Q: The target is an AsnC family transcriptional regulator, and the binder is a nanobody.

Target sequence: MVRAYVLITATAGKALEVVERLRSSPGVIHADAITGEYDVIAEVEAEDIAGIGRLVVERVQSNGVLKTITCLAVQ

Starting design: EVQLVESGGGLVQPGGSLTLSCAASGFTFSDYFMAWYRQAPGKKRELVAYINTRGSTNYMKSVKGRFTISRDNAKNSVYLQMNSLRAEDTAVYYCAAFDLDRPLEYWGQGTLVTVSS

The two are predicted to dock like this:
């Protein structure tokens, strides 16, 4: 399994809706609304690096999400 | 046109060392995660190591401490230094590039590494 953290910029006022959707999505281990430069952080997993990319586009980058920055977990 | 061209494969004795190189063109290299995969005869292709856009690395357990991935953004190149080679490291090694947010993936043609006496 490969793990990643996704930093998410949400549409104004949509961060909690995005979190709720992500918490019920397959492959999403954890999601929280956060303070700072980004609005939501998610922890995701897939079988390989390409699978992380597909998960991000198909399940994370849906309604309410303006931008994602995906960081593969190290160690 | 995107290209990833691996080089540096060959025949090496157990315990020996080899450096693989992958030259990239046709995309903004500094924006991509780079990875090495390998495929041994009769096995699935497996991730060996990856390096993020800022130089942080990760390795499969069987190669950690023996292999080092690095990148040179000025030369649009990624490298795999392989030390203390073992027979089980025999495989075709592939360079891959990923943009995980669009997503895009690109693959090289592979370079054969054979570890045998």
């Amino acid at each position: 399994m490969v793990r990643a953290y996704v930093l998410i910029t949400a549409t104004a006022g949509k961060a909690l809706e995005v979190v709720e959707r992500l918490r019920s999505s397959p492959g999403v281990i954890h999601a929280d609304a956060i303070t700072g430069e980004y609005d939501v952080i998610a922890e995701v997993e897939a079988e390989d690096i390409a699978g992380i990319g597909r998960l991000v586009v198909e399940r994370v980058q849906s309604n309410g999400v303006l931008k994602t920055i995906t960081c593969l977990a190290v160690q | 046109e995107v290209q990833l061209v691996e080089s540096g494969g060959g025949l090496v004795q157990p315990g020996g060392s080899l450096t693989l190189s992958c030259a990239a063109s046709g995309f903004t290299f500094s924006d991509y995660f780079m990875a090495w995969y390998r495929q041994a005869p009769g096995k699935k292709r497996e991730l060996v190591a990856y390096i993020n856009t800022r130089g942080s690395t990760n390795y499969m357990k069987s190669v950690k401490g023996r292999f080092t991935i690095s990148r040179d953004n000025a030369k649009n190149s990624v490298y795999l230094q392989m030390n203390s080679l073992r027979a089980e490291d025999t495989a075709v090694y592939y360079c891959a590039a990923f943009d995980l947010d669009r997503p895009l993936e690109y693959w090289g043609q592979g370079t054969l590494v054979t570890v045998s006496s």

How does this design sit on the target?

A: Numbering each chain sequentially, the binder's F33, L47, Y50, F98 and L100 gather around a hydrophobic patch formed by target I49 and L72. CDR2 reaches the target's tail at V74 and Q75. In CDR3, P103 rests on a target helix, while D101 hydrogen-bonds to target Q61 and the strand residues T68 and T70. All structures and binding effects here are computed predictions, not measurements.

Q: With that design as the reference, what do Y50→L and D101→S do together?

A: The modelled interaction gets weaker. Y50, in CDR2, packs against target I49 and L72 and hydrogen-bonds to the A73 backbone. The variant has no reliable pose. Shorter side chains may lose reach at both sites, but their effects cannot be separated.

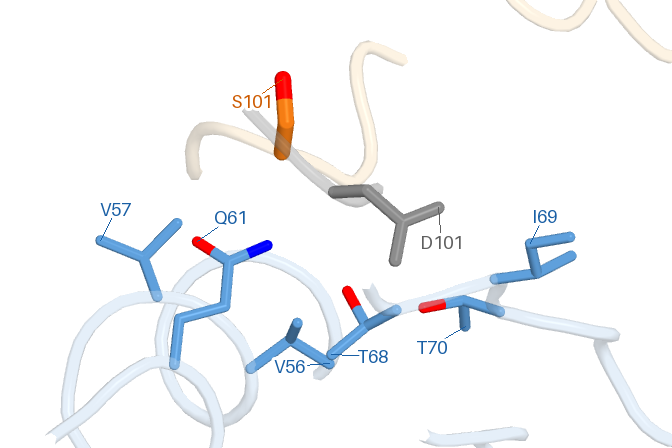
D101→S near target Q61, T68 and T70, with the old side chain gray, the new one orange and target residues blue. The close-ups each come from a single predicted structure, whose polar contacts are dashed; some don't hold up in repeat predictions, and the text doesn't count them.

Q: What about A35→G in CDR1?

A: It weakens the modelled interaction. Alanine only grazes target I49, and the variant cannot be placed with confidence, so contacts explain little. Glycine may loosen the binder locally.

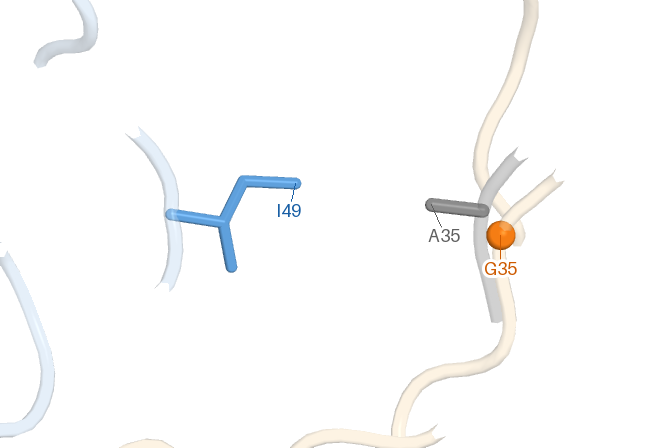
A35→G beside target I49.

Q: And F33→R with Y50→F?

A: The modelled interaction comes out weaker. F33, in CDR1, lies against target L72, where a charged arginine is plausibly a poor fit, and phenylalanine lacks the hydroxyl of Y50. The new pose is uncertain, and this step isolates neither edit.

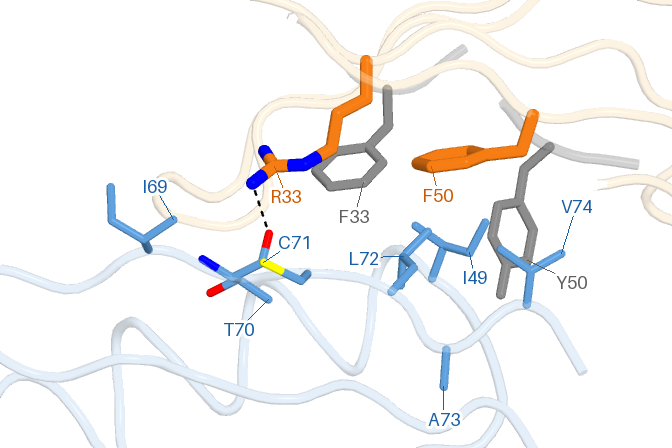
F33→R and Y50→F near target I49, L72, A73 and V74.

Q: How does E105→I in CDR3 fare?

A: It makes the modelled interaction weaker. E105 just brushes target A50 and R54. Isoleucine could forfeit an attraction to the positive arginine, though there is no dependable pose to support this.

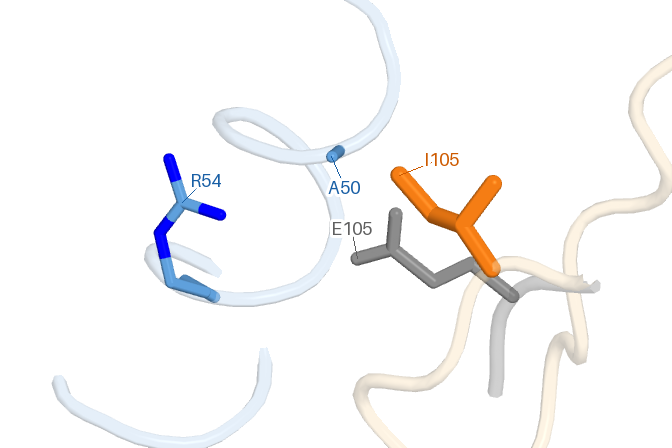
E105→I, laid onto the earlier design's pose, near target A50 and R54.

Q: Suppose the step is R102→I plus E105→M?

A: Again the modelled interaction weakens, and the placement is unclear. R102, also in CDR3, only skims target V57. Both variants at binder position 105 remove its negative charge, but here the other edit could matter too.

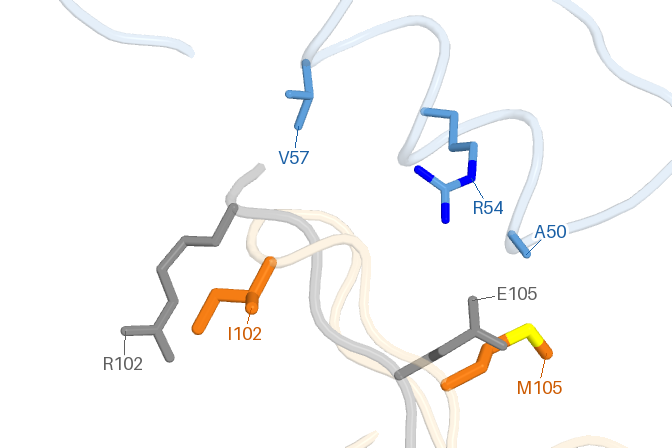
R102→I and E105→M near target A50, R54 and V57.

Q: What does Y50→G do alone?

A: The modelled interaction gets weaker. No trustworthy pose emerges, but glycine has no side chain to replace the ring against target I49 and L72, so lost packing is a likely cause.

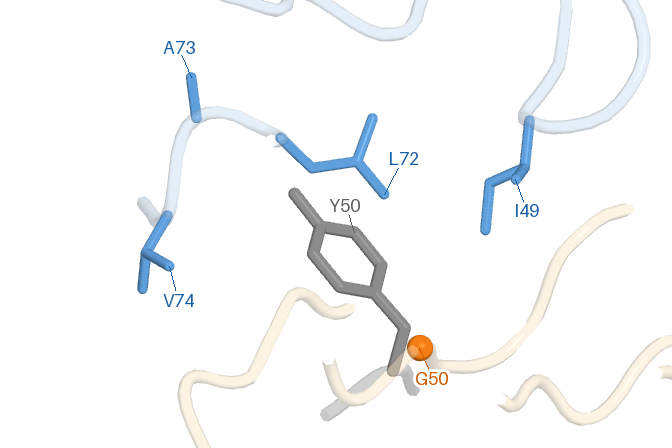
Y50→G near target I49, L72, A73 and V74.

Q: And N58→L in CDR2?

A: That gives a weaker modelled interaction. N58 lies against target V74 and hydrogen-bonds to the Q75 backbone. Leucine's side chain cannot make that bond, which may explain the result, although its position is unresolved.

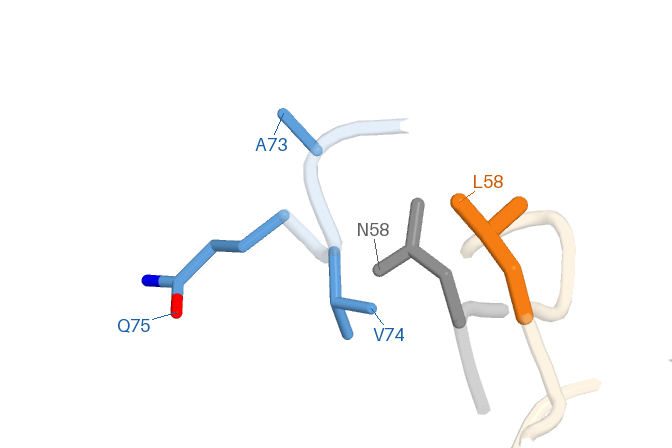
N58→L near target A73, V74 and Q75.

Q: What happens with S56→N in the same loop?

A: The modelled interaction stays about the same. Serine touches target V74, while asparagine keeps no steady contact, suggesting that this contact matters little. The starting design remains the reference.

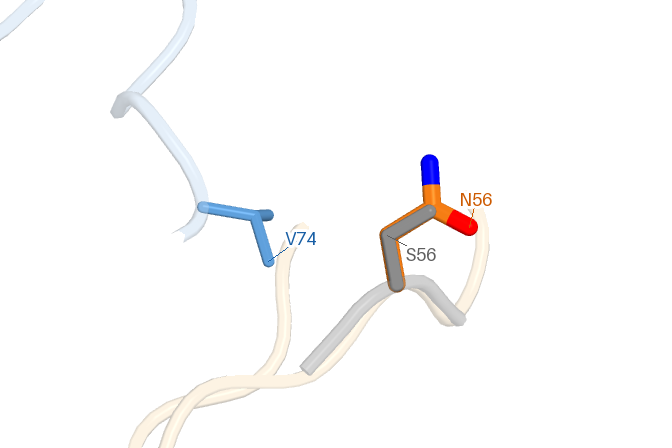
S56→N beside target V74.

Q: What about P103→A in CDR3?

A: The modelled interaction gets much stronger, and this variant becomes the reference. Alanine meets the same target helix residues as proline, G53 and V57, so contacts do not explain the gain. Removing proline's ring may let the loop settle with less strain.

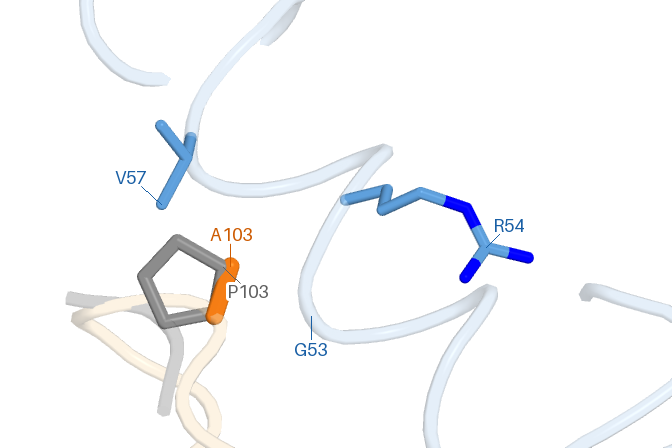
P103→A near target G53, R54 and V57.

Q: With A103 carried forward, how does L100→V do?

A: It weakens the modelled interaction. Leucine spans target I49, G53, T70 and L72, whereas valine meets I52 and T70. The shorter side chain apparently bridges helix and strand without covering the hydrophobic patch.

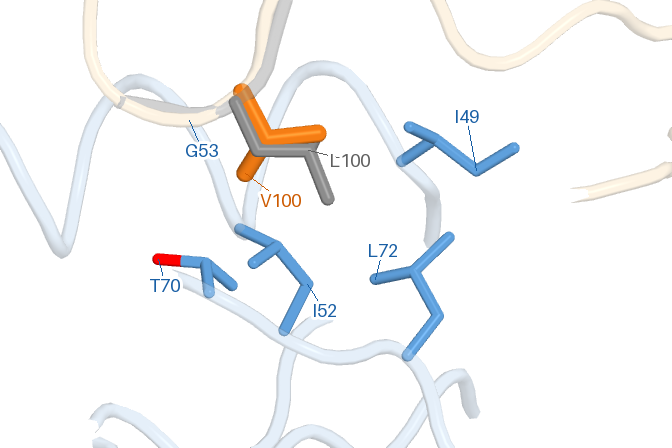
L100→V among target I49, I52, G53, T70 and L72.

Q: And D101→E?

A: The modelled interaction is essentially unchanged, so the reference keeps aspartate. Glutamate preserves the hydrogen bonds to target T68 and T70, including the T70 backbone, and its own backbone still bonds to Q61. Packing against T68 drops away, while binder A103 picks up target R54. Either length of acidic side chain seems to fit.

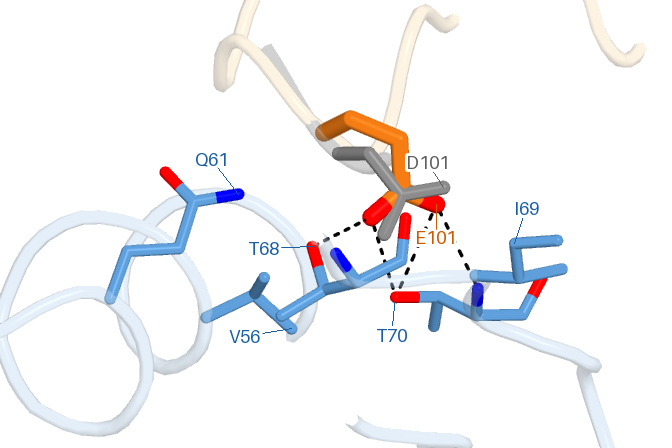
D101→E near target Q61, T68, I69 and T70.

Q: What does D101→R do?

A: The modelled interaction becomes much weaker, with no reliable pose. Aspartate's carboxylate can accept hydrogen bonds from the target's threonine hydroxyls and backbone. Arginine is long, positive and a donor, so it probably cannot take over that role.

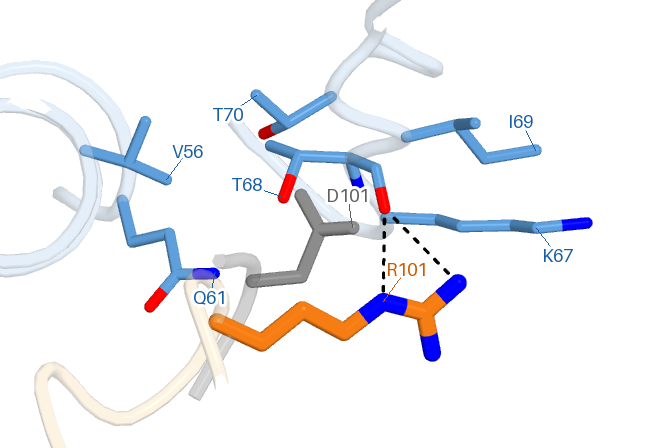
D101→R near target Q61, K67, T68 and T70.

Q: How about F98→M in CDR3?

A: A weaker modelled interaction results. Phenylalanine covers target I49 and A50 at the start of the helix. Methionine keeps only I49, which binder F33 now also touches. A broad ring seems to suit this surface better than a flexible chain.

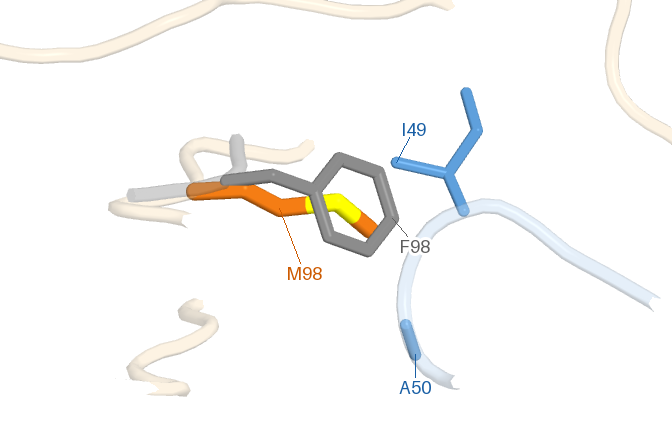
F98→M beside target I49 and A50.

Q: What if Y50→F comes with F98→Y?

A: The modelled interaction gets stronger, and both edits enter the reference. F50 gives up the hydrogen bond to target A73 but keeps I49 and L72 and adds V74. Y98 still covers target I49 and A50. Elsewhere, binder N58 regains the bond to the target Q75 backbone seen in the starting design, and binder L100 loses target G53. Neither edit can be credited alone, but the hydroxyl at binder position 50 appears dispensable here.

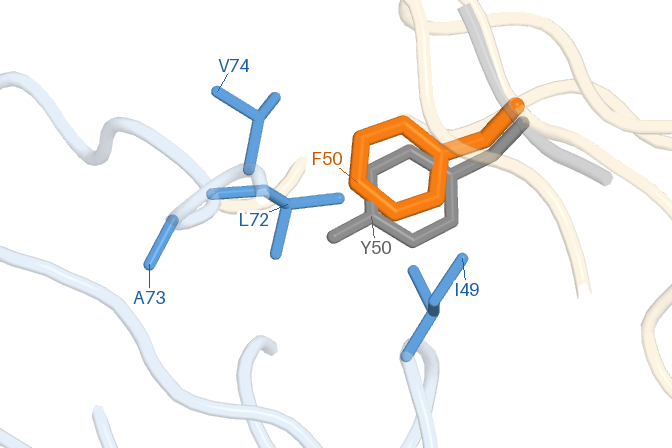
Y50→F near target I49, L72, A73 and V74.

Q: And F33→L on that background?

A: It strengthens the modelled interaction and is carried into the reference. Leucine rests against target L72 just as phenylalanine does, so the contacts offer no clear reason. A smaller hydrophobic side chain may fit more comfortably.

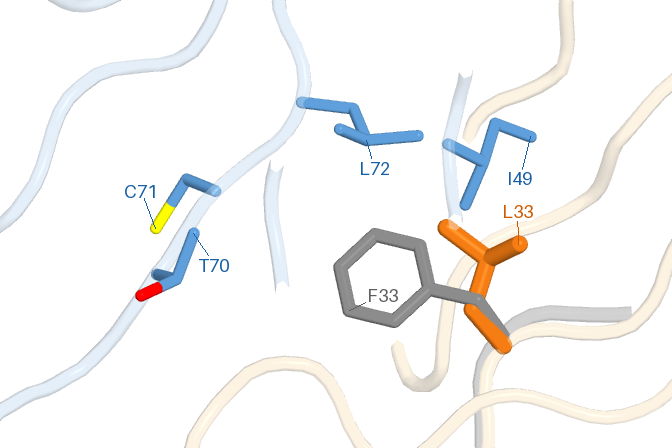
F33→L near target I49, T70 and L72.

Q: What comes of D101→H?

A: The modelled interaction gets much weaker. Aspartate's hydrogen bonds disappear, and histidine only grazes target V57, Q61 and T68. Binder A103 gains contact with target R54, apparently too little to make up for the lost bonds.

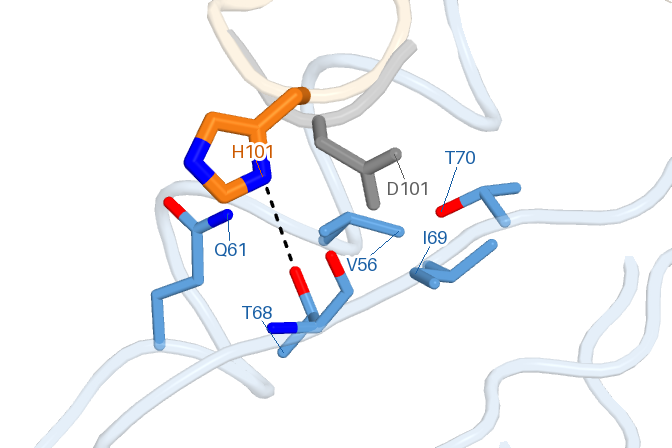
D101→H near target Q61, T68, I69 and T70.

Q: And F50→I together with L100→W?

A: They leave the modelled interaction far weaker, and the pose is uncertain. In the reference, both binder residues press on target I49 and L72. Isoleucine removes a ring and tryptophan may crowd the space by target T70; either or both could be responsible.

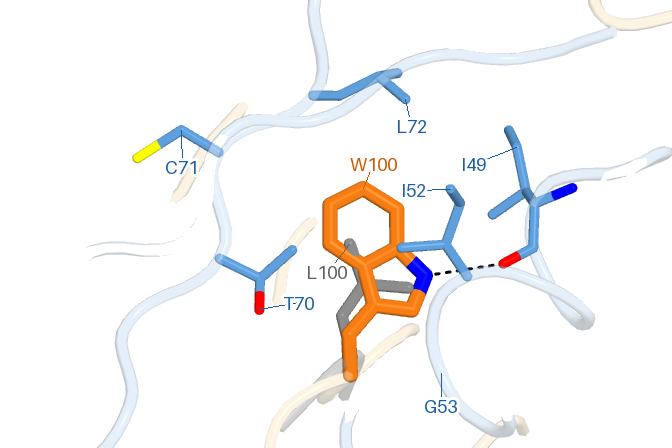
L100→W among target I49, G53, T70 and L72.

Q: Which design comes out best overall?

A: The one carrying F33→L, Y50→F, F98→Y and P103→A. Its modelled interaction is much stronger than the starting design's, and its interface is predicted with confidence.

Final design: EVQLVESGGGLVQPGGSLTLSCAASGFTFSDYLMAWYRQAPGKKRELVAFINTRGSTNYMKSVKGRFTISRDNAKNSVYLQMNSLRAEDTAVYYCAAYDLDRALEYWGQGTLVTVSS

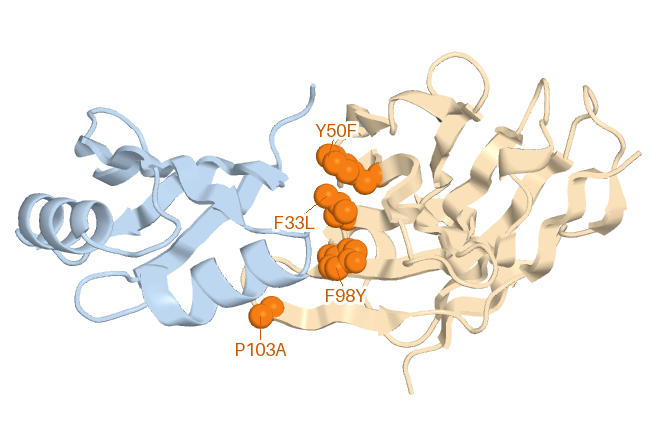
The whole final complex, with the target pale blue, the binder pale orange and side chains that differ from the start as orange spheres.

Q: So what does this target want from a binder?

A: The predictions favor well-sized hydrophobic cover over target I49 and L72. In the best design, that comes from leucines at binder positions 33 and 100, the untested framework L47, and aromatic rings at 50 and 98, where phenylalanine and tyrosine are favored as a pair. They also favor an acidic side chain at binder position 101 to hydrogen-bond with target T68 and T70, asparagine at 58 for the backbone of the target's tail, and alanine over proline at 103 against the helix.

On the binder, the predictions argue most clearly against arginine or histidine at 101. They also disfavor glycine at 35 or 50, leucine at 58, methionine at 98, valine at 100, and trading E105 for a hydrophobic residue such as isoleucine.